Varying a minibinder against an SCP domain-containing protein

The binder covers a mostly helical surface on an SCP domain-containing protein from flowering plants (Mesangiospermae). One long helix presents glutamines and a methionine, then a hydrophobic patch of isoleucines and a proline, then a pair of glutamates. A neighbouring helix adds small side chains and exposed aspartates.

Target sequence: MEMRSKFTLGTFLLLSSLVSLSYSYSTDEDSSQLMSRRLLNQASDMSIQQYLIPHNIIREERRLPPLKWSKKLAKFASWWAHKRQADCALIHSNSDYGENLFWGSGKDWKPGDAVAAWAEEKDYYDHKKNTCTKNKDCLHYTQMIWKDSLKIGCAKVVCRSGDTLIGCNYDPHGNVIGQKPF

Starting binder, 71 residues: MQISRIKLDGATNEEAIEALKAFGEDFAKKLPDYKLDKKIFEKKLPDGKIVYVLRFTIKKTGYEVALEIEL

Modelled complex:
């Protein structure tokens, strides 16, 4: 399921914070190397929260259990995203995981951009009927709010074209035909 | 309330607060349909450690989600 997203200037603020954290070199080589590794790990942890917090706010609004990060799912998402890096094609993997994909043109799109694009499909989902608005996608959103999905893992690649591909995998998968998300 | 906590070894208190402010501002811009109150404050854990908290309150329901930074 492909999503086109608008780029906003808001992503600049998070880059400034991460760049500030990553710039802590010192004249002591051991201290400088340890600090750089800590900052890189901390930037990865913050990136995880850019996926997790929006999901869990959206789920908490409906009293759904929060998703937990899974390194296993993140490794799978990374493997698939890198397999698609050459063509940047918005093609689903053949796993039994749930899967949301995002493609954005022309720049280094961020985790929050993908999550926001998927969450906007809330406007197209009718919970009473369990249907999407005619000719609109809503299944990225319904995966995000799938009650029985417990774990999430995500990855991003910048493709050879300069476009960005972002994917999240969910376990257990959602969007089971004939079932409501909650 | 749901809590996500991360550790930012080597960051100052001010850097932690700025990271939380930037996170909250970016999130509000990207998900404007979710009417959220945001509050940043410090919290003392039972073991005496201080964490910095960004708490989102969902106006529609009153439910809360927090991101916490431990230094």

The binder meets this surface with its four strands, its helix and several loops. Its F23, F27, F56 and V65 gather around target I53 and I57, while its K30 forms a salt bridge with target D113. All structures and binding effects here are computed rather than measured, so they may be mistaken.

Each round changes the template, meaning the best design so far, and a variant replaces the template only if it is predicted to bind better.

Round 1 combines Q2->M, S4->Y and I58->N. In the template, binder Q2 hydrogen bonds to target E60 and touches P66, binder S4 hydrogen bonds to target Q49, and binder I58 rests against target I57, E60 and E61. Computed binding goes down sharply. The variant cannot be placed reliably on the target, so its contacts are unknown and no single change can be blamed.

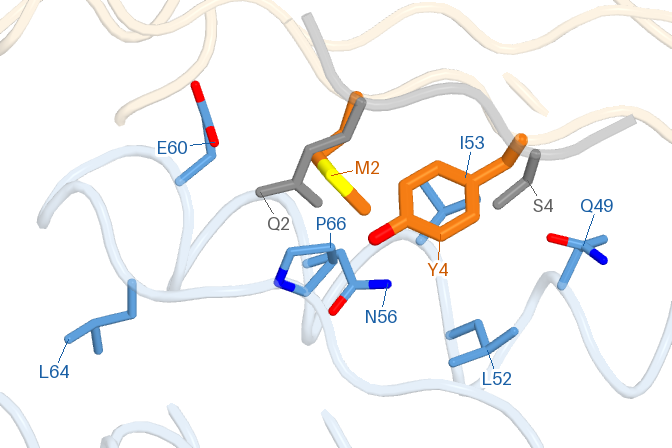
Q2->M and S4->Y near target Q49, E60 and P66, with old side chains gray, new ones orange and target residues blue. Throughout, dashed lines are the polar contacts of just the one model drawn; a bond that most other predictions lack is treated as absent in the text.

Round 2 makes I58->R alone, replacing the isoleucine on the binder's third strand that touches target I57, E60 and E61. The result is a large predicted loss. The arginine forms a salt bridge with target E61 but lies near the positive K122, and the binder shifts. The new ion pair probably cannot repay the lost packing.

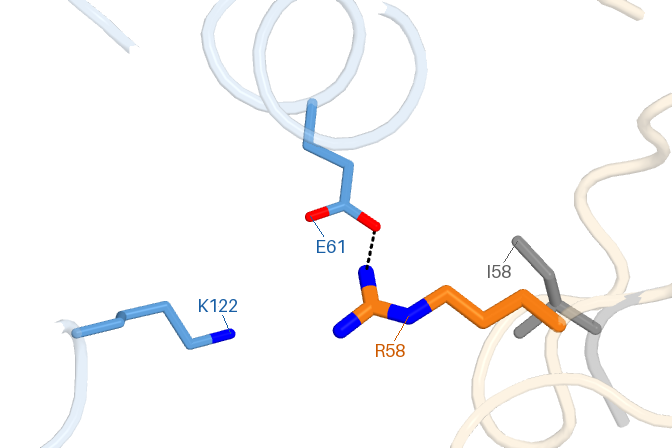
I58->R beside target E61 and K122.

Round 3 tries I58->W at the same contact with target I57, E60 and E61. This is predicted to destabilize the complex. Of those partners the tryptophan keeps only E61, and the binder again moves. A hydrophobic side chain is apparently not enough, and the broad ring may be too big for the space.

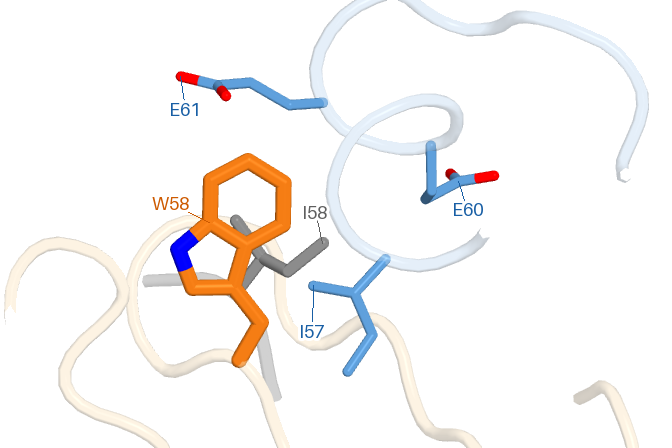
I58->W with target I57, E60 and E61.

Round 4 makes D26->I in the binder's helix, where the aspartate has no lasting contact with the target. Computed binding falls steeply. The isoleucine reaches target G112, while binder K30 loses that contact and binder F27 trades target I57 for Q50 and G112. The added contact may come at the cost of unsettling its neighbours.

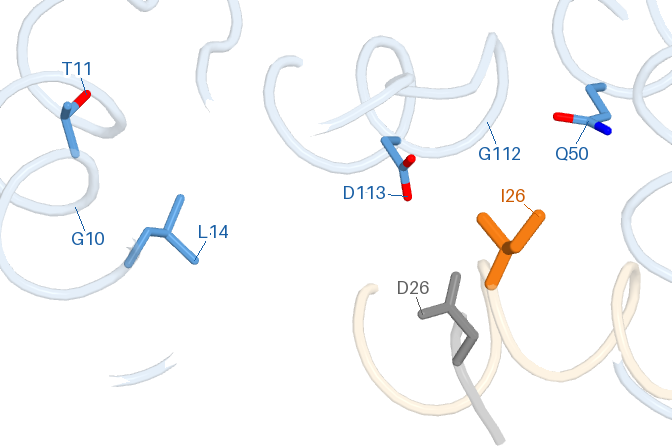
D26->I near target Q50, G112 and D113.

Round 5 brings T61->Y to a binder loop, where the threonine leans on target E61. The predicted loss is large. No dependable arrangement of the complex emerges, so it is only a guess that the loop lacks room for a ring.

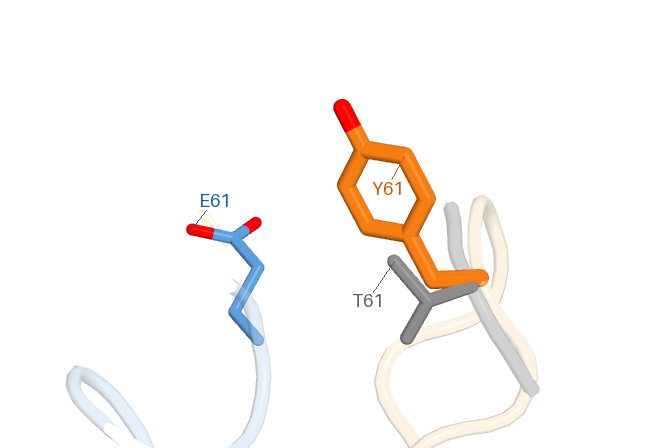
T61->Y next to target E61.

Round 6 makes I6->Y on the first strand, where the isoleucine lies against target D45, M46 and Q49. Computed binding goes down. The tyrosine keeps these partners and adds hydrogen bonds to Q49 and the backbone of D45, but the binder shifts, and its I58 and T61 both leave target E61. The local additions seem to be outweighed by losses farther along the interface.

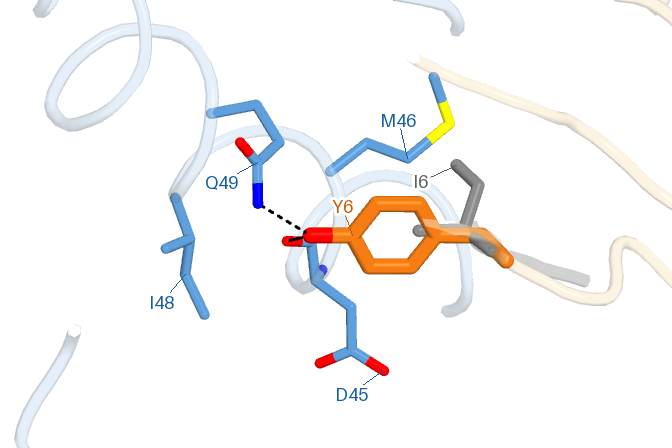
I6->Y with target D45, M46, I48 and Q49.

Round 7 tests K60->M, at a loop lysine that only grazes target E61. The change is predicted to destabilize the complex. Methionine finds no steady partner, and binder T61 loses its contact with E61. A positive charge near the target's glutamates may help even without a salt bridge.

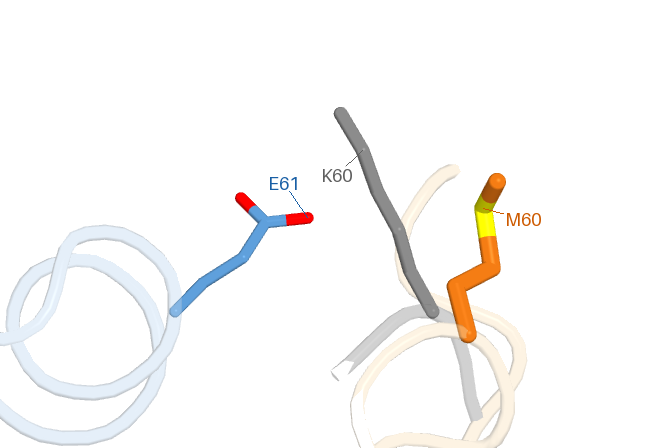
K60->M near target E61.

Round 8 makes D33->K, at a loop aspartate that sits close to the similarly charged target D123. Computed binding is essentially unchanged, and the template stays. The lysine does form a salt bridge with D123, but exposed ion pairs compete with water, which may explain why it adds so little.

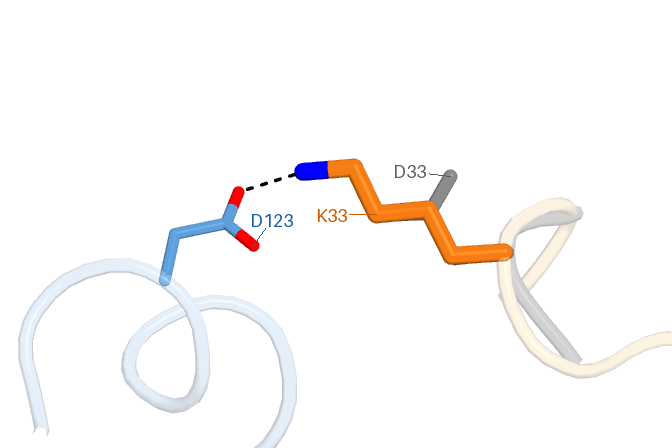
D33->K beside target D123.

Round 9 makes Y63->R on the fourth strand, where the tyrosine touches target E60 and R63 and hydrogen bonds to the latter. Computed binding goes up. The new arginine keeps both neighbours, forming a salt bridge with target E60 and a hydrogen bond to its backbone. These likely outweigh repulsion from the target's own R63. Y63->R is carried forward in the template.

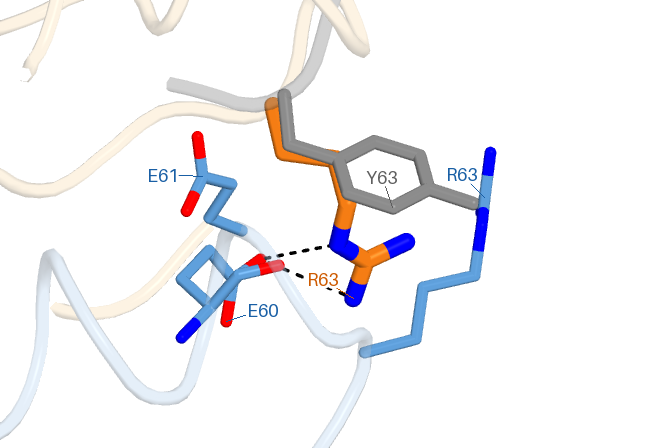
Y63->R with target E60, E61 and R63.

Round 10 combines E15->H, F23->L and I58->L. Binder E15 has no steady partner, F23 covers target M46, Q49, Q50 and I53, and binder I58 meets target I57, E60 and E61. Together they bring a large predicted loss, and the variant's position on the target is uncertain. Reshaping two packing residues at once is a plausible cause, though the effects cannot be separated.

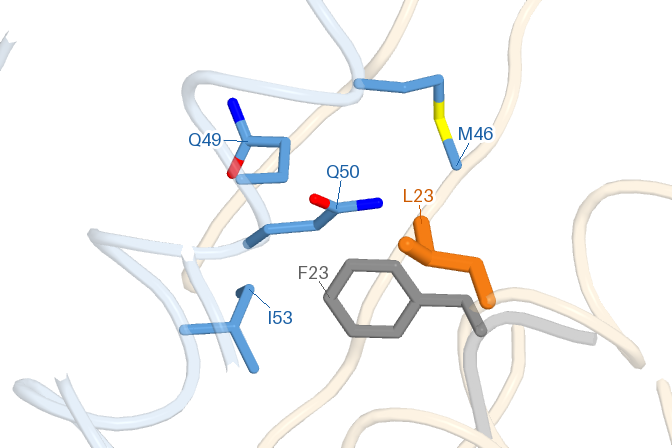
F23->L among target M46, Q49, Q50 and I53.

Round 11 joins I6->R, E15->M and K30->R. Binder I6 touches target D45, M46 and Q49, E15 is unengaged, and binder K30 touches target G112 and A116 while pairing with D113. Computed binding drops. Binder R30 keeps the salt bridge and M15 reaches target S36, L39 and L40, while binder R6 swaps its packing for hydrogen bonds to the backbone of target Q42 and D45. Binder S4 also loses its bond to target Q49, so the cost may lie along the first strand, although no change is isolated.

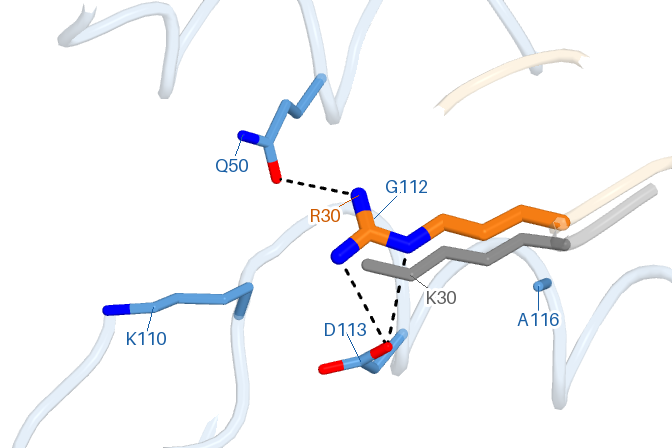
K30->R near target K110, G112, D113 and A116.

Round 12 tries I58->Y, again replacing the isoleucine against target I57, E60 and E61. A predicted loss follows. The tyrosine retains those partners and adds a hydrogen bond to the backbone of I57, so the contacts do not explain the result. Taken with arginine and tryptophan, it suggests that this position prefers a compact side chain.

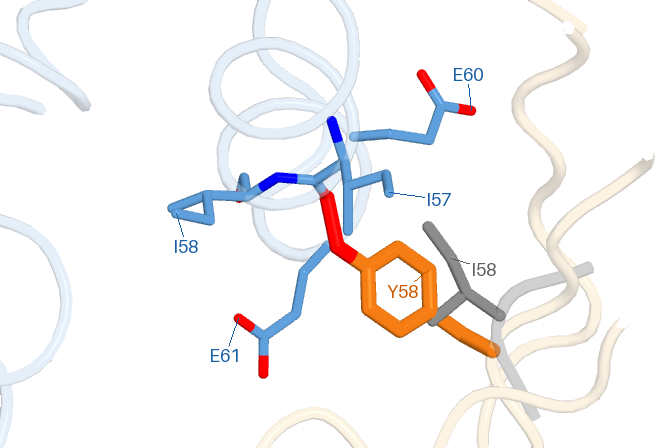
Binder I58->Y with target I57, I58, E60 and E61.

Round 13 makes F27->I in the binder's helix, where the ring sits on target I53, P54 and I57. This is predicted to stabilize the complex greatly. The isoleucine touches only P54, while binder L31 now reaches target I57. The smaller side chain may relieve crowding and let its neighbours settle, despite touching less itself. F27->I joins Y63->R in the template.

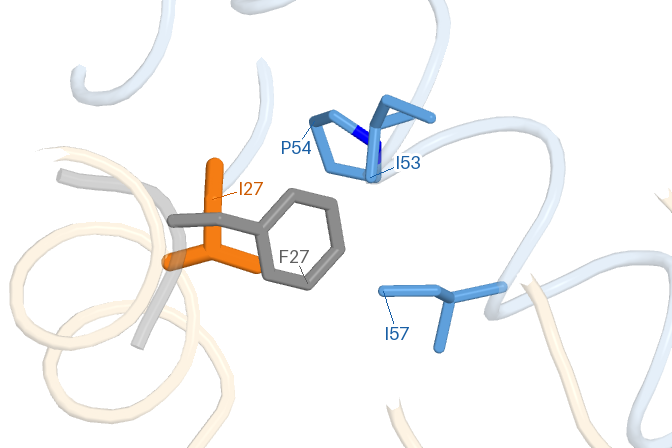
F27->I against target I53, P54 and I57.

Round 14 makes D9->E in a loop that brushes target R38 and Q42. Computed binding holds about level, and the template keeps D9. The glutamate hydrogen bonds to Q42 through its own backbone, which probably leaves the longer side chain little to contribute.

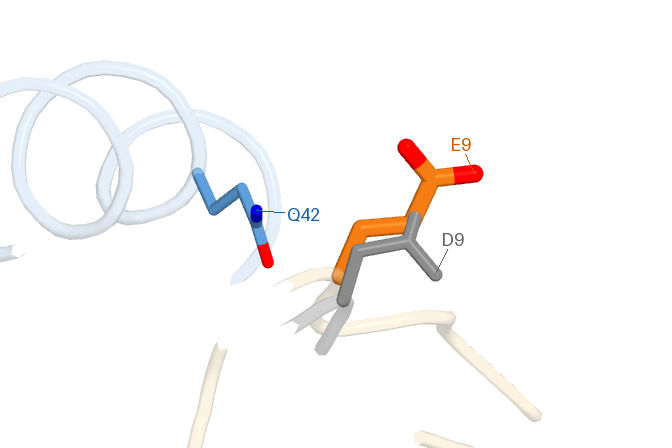
D9->E beside target Q42.

Round 15 combines E15->Y, K30->Y and E64->R. Binder E15 has no regular contact, K30 lies against target G112, D113 and A116 with a salt bridge to D113, and binder E64 skims target E60. Computed binding goes far down, with no trustworthy placement of the binder. Tyrosine cannot supply the lysine's salt bridge, but the other changes may matter too.

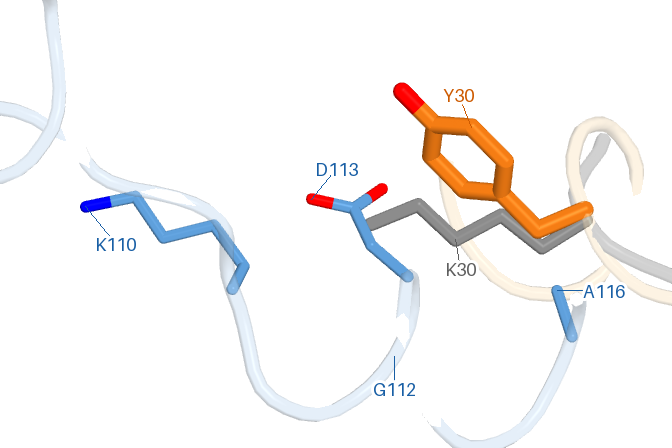
K30->Y near target K110, G112, D113 and A116.

Round 16 groups Q2->A, N13->P and D33->K. Binder Q2 now touches target N56 and P66, binder N13 in the helix has no steady partner, and D33 lies near target D123. The set gives a predicted gain, and all three changes enter the template. Binder A2 keeps target P66, binder P13 remains unengaged, and K33 rests on target D123 and forms a salt bridge. D33->K alone made little difference on an earlier template, so the gain may come from the other changes or from the combination.

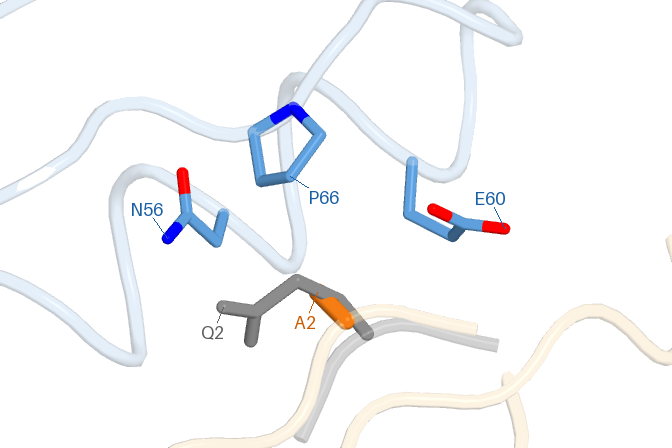
Q2->A with target N56, E60 and P66.

Round 17 makes Y34->W in a loop where the tyrosine contacts target I58 and E61. There is no clear change in computed binding, so Y34 stays. The tryptophan keeps those partners, reaches target A119 and K122 and hydrogen bonds to E61, but binder I58 loses target E60. These effects may roughly cancel.

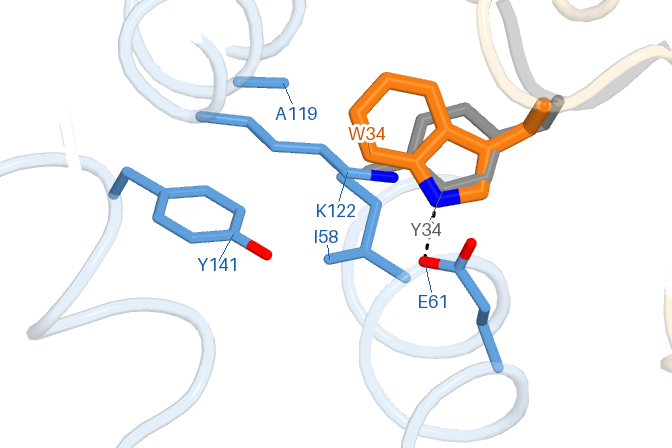
Y34->W among target I58, E61, A119 and K122.

The best design overall is the variant from round 16, carrying Q2->A, N13->P, F27->I, D33->K and Y63->R. It shows a large predicted gain over the start, and its interface is modelled with confidence.

Final sequence: MAISRIKLDGATPEEAIEALKAFGEDIAKKLPKYKLDKKIFEKKLPDGKIVYVLRFTIKKTGREVALEIEL

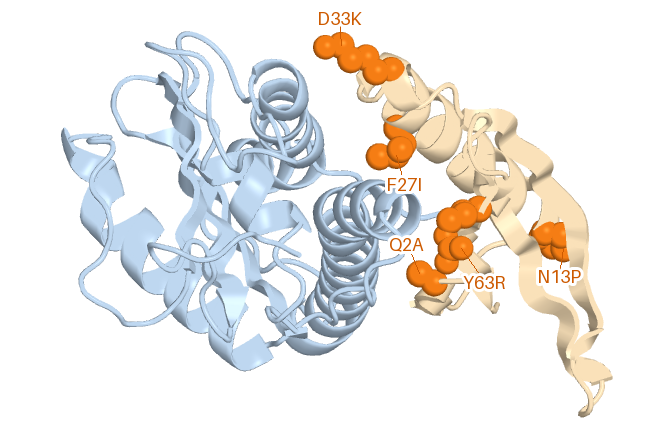
The whole final complex, with the target pale blue, the binder pale orange and side chains that differ from the start as orange spheres.

The predictions favor a binder that covers target I53, P54 and I57 with closely fitting hydrophobic side chains. Binder F23, I27, L31, L36, F56, I58 and V65 carry this centre, although only positions 27 and 58 are tested singly. Isoleucine does much better than phenylalanine at 27, and better than arginine, tryptophan or tyrosine at 58. Toward target M46 and Q49, the predictions favor keeping isoleucine at binder position 6, beside the hydrogen-bonding S4.

Around the centre, they favor positive side chains facing the target's acids: binder R63 at target E60, binder K30 at target D113, and binder K60 near target E61. Binder K33 pairs with target D123 but shows no clear benefit alone, and binder position 34 accepts tyrosine or tryptophan. The changes to avoid are extra bulk at binder positions 6, 58 and 61, isoleucine at 26 and methionine at 60. On this surface, a new hydrogen bond or salt bridge tends not to raise computed binding when it costs existing packing.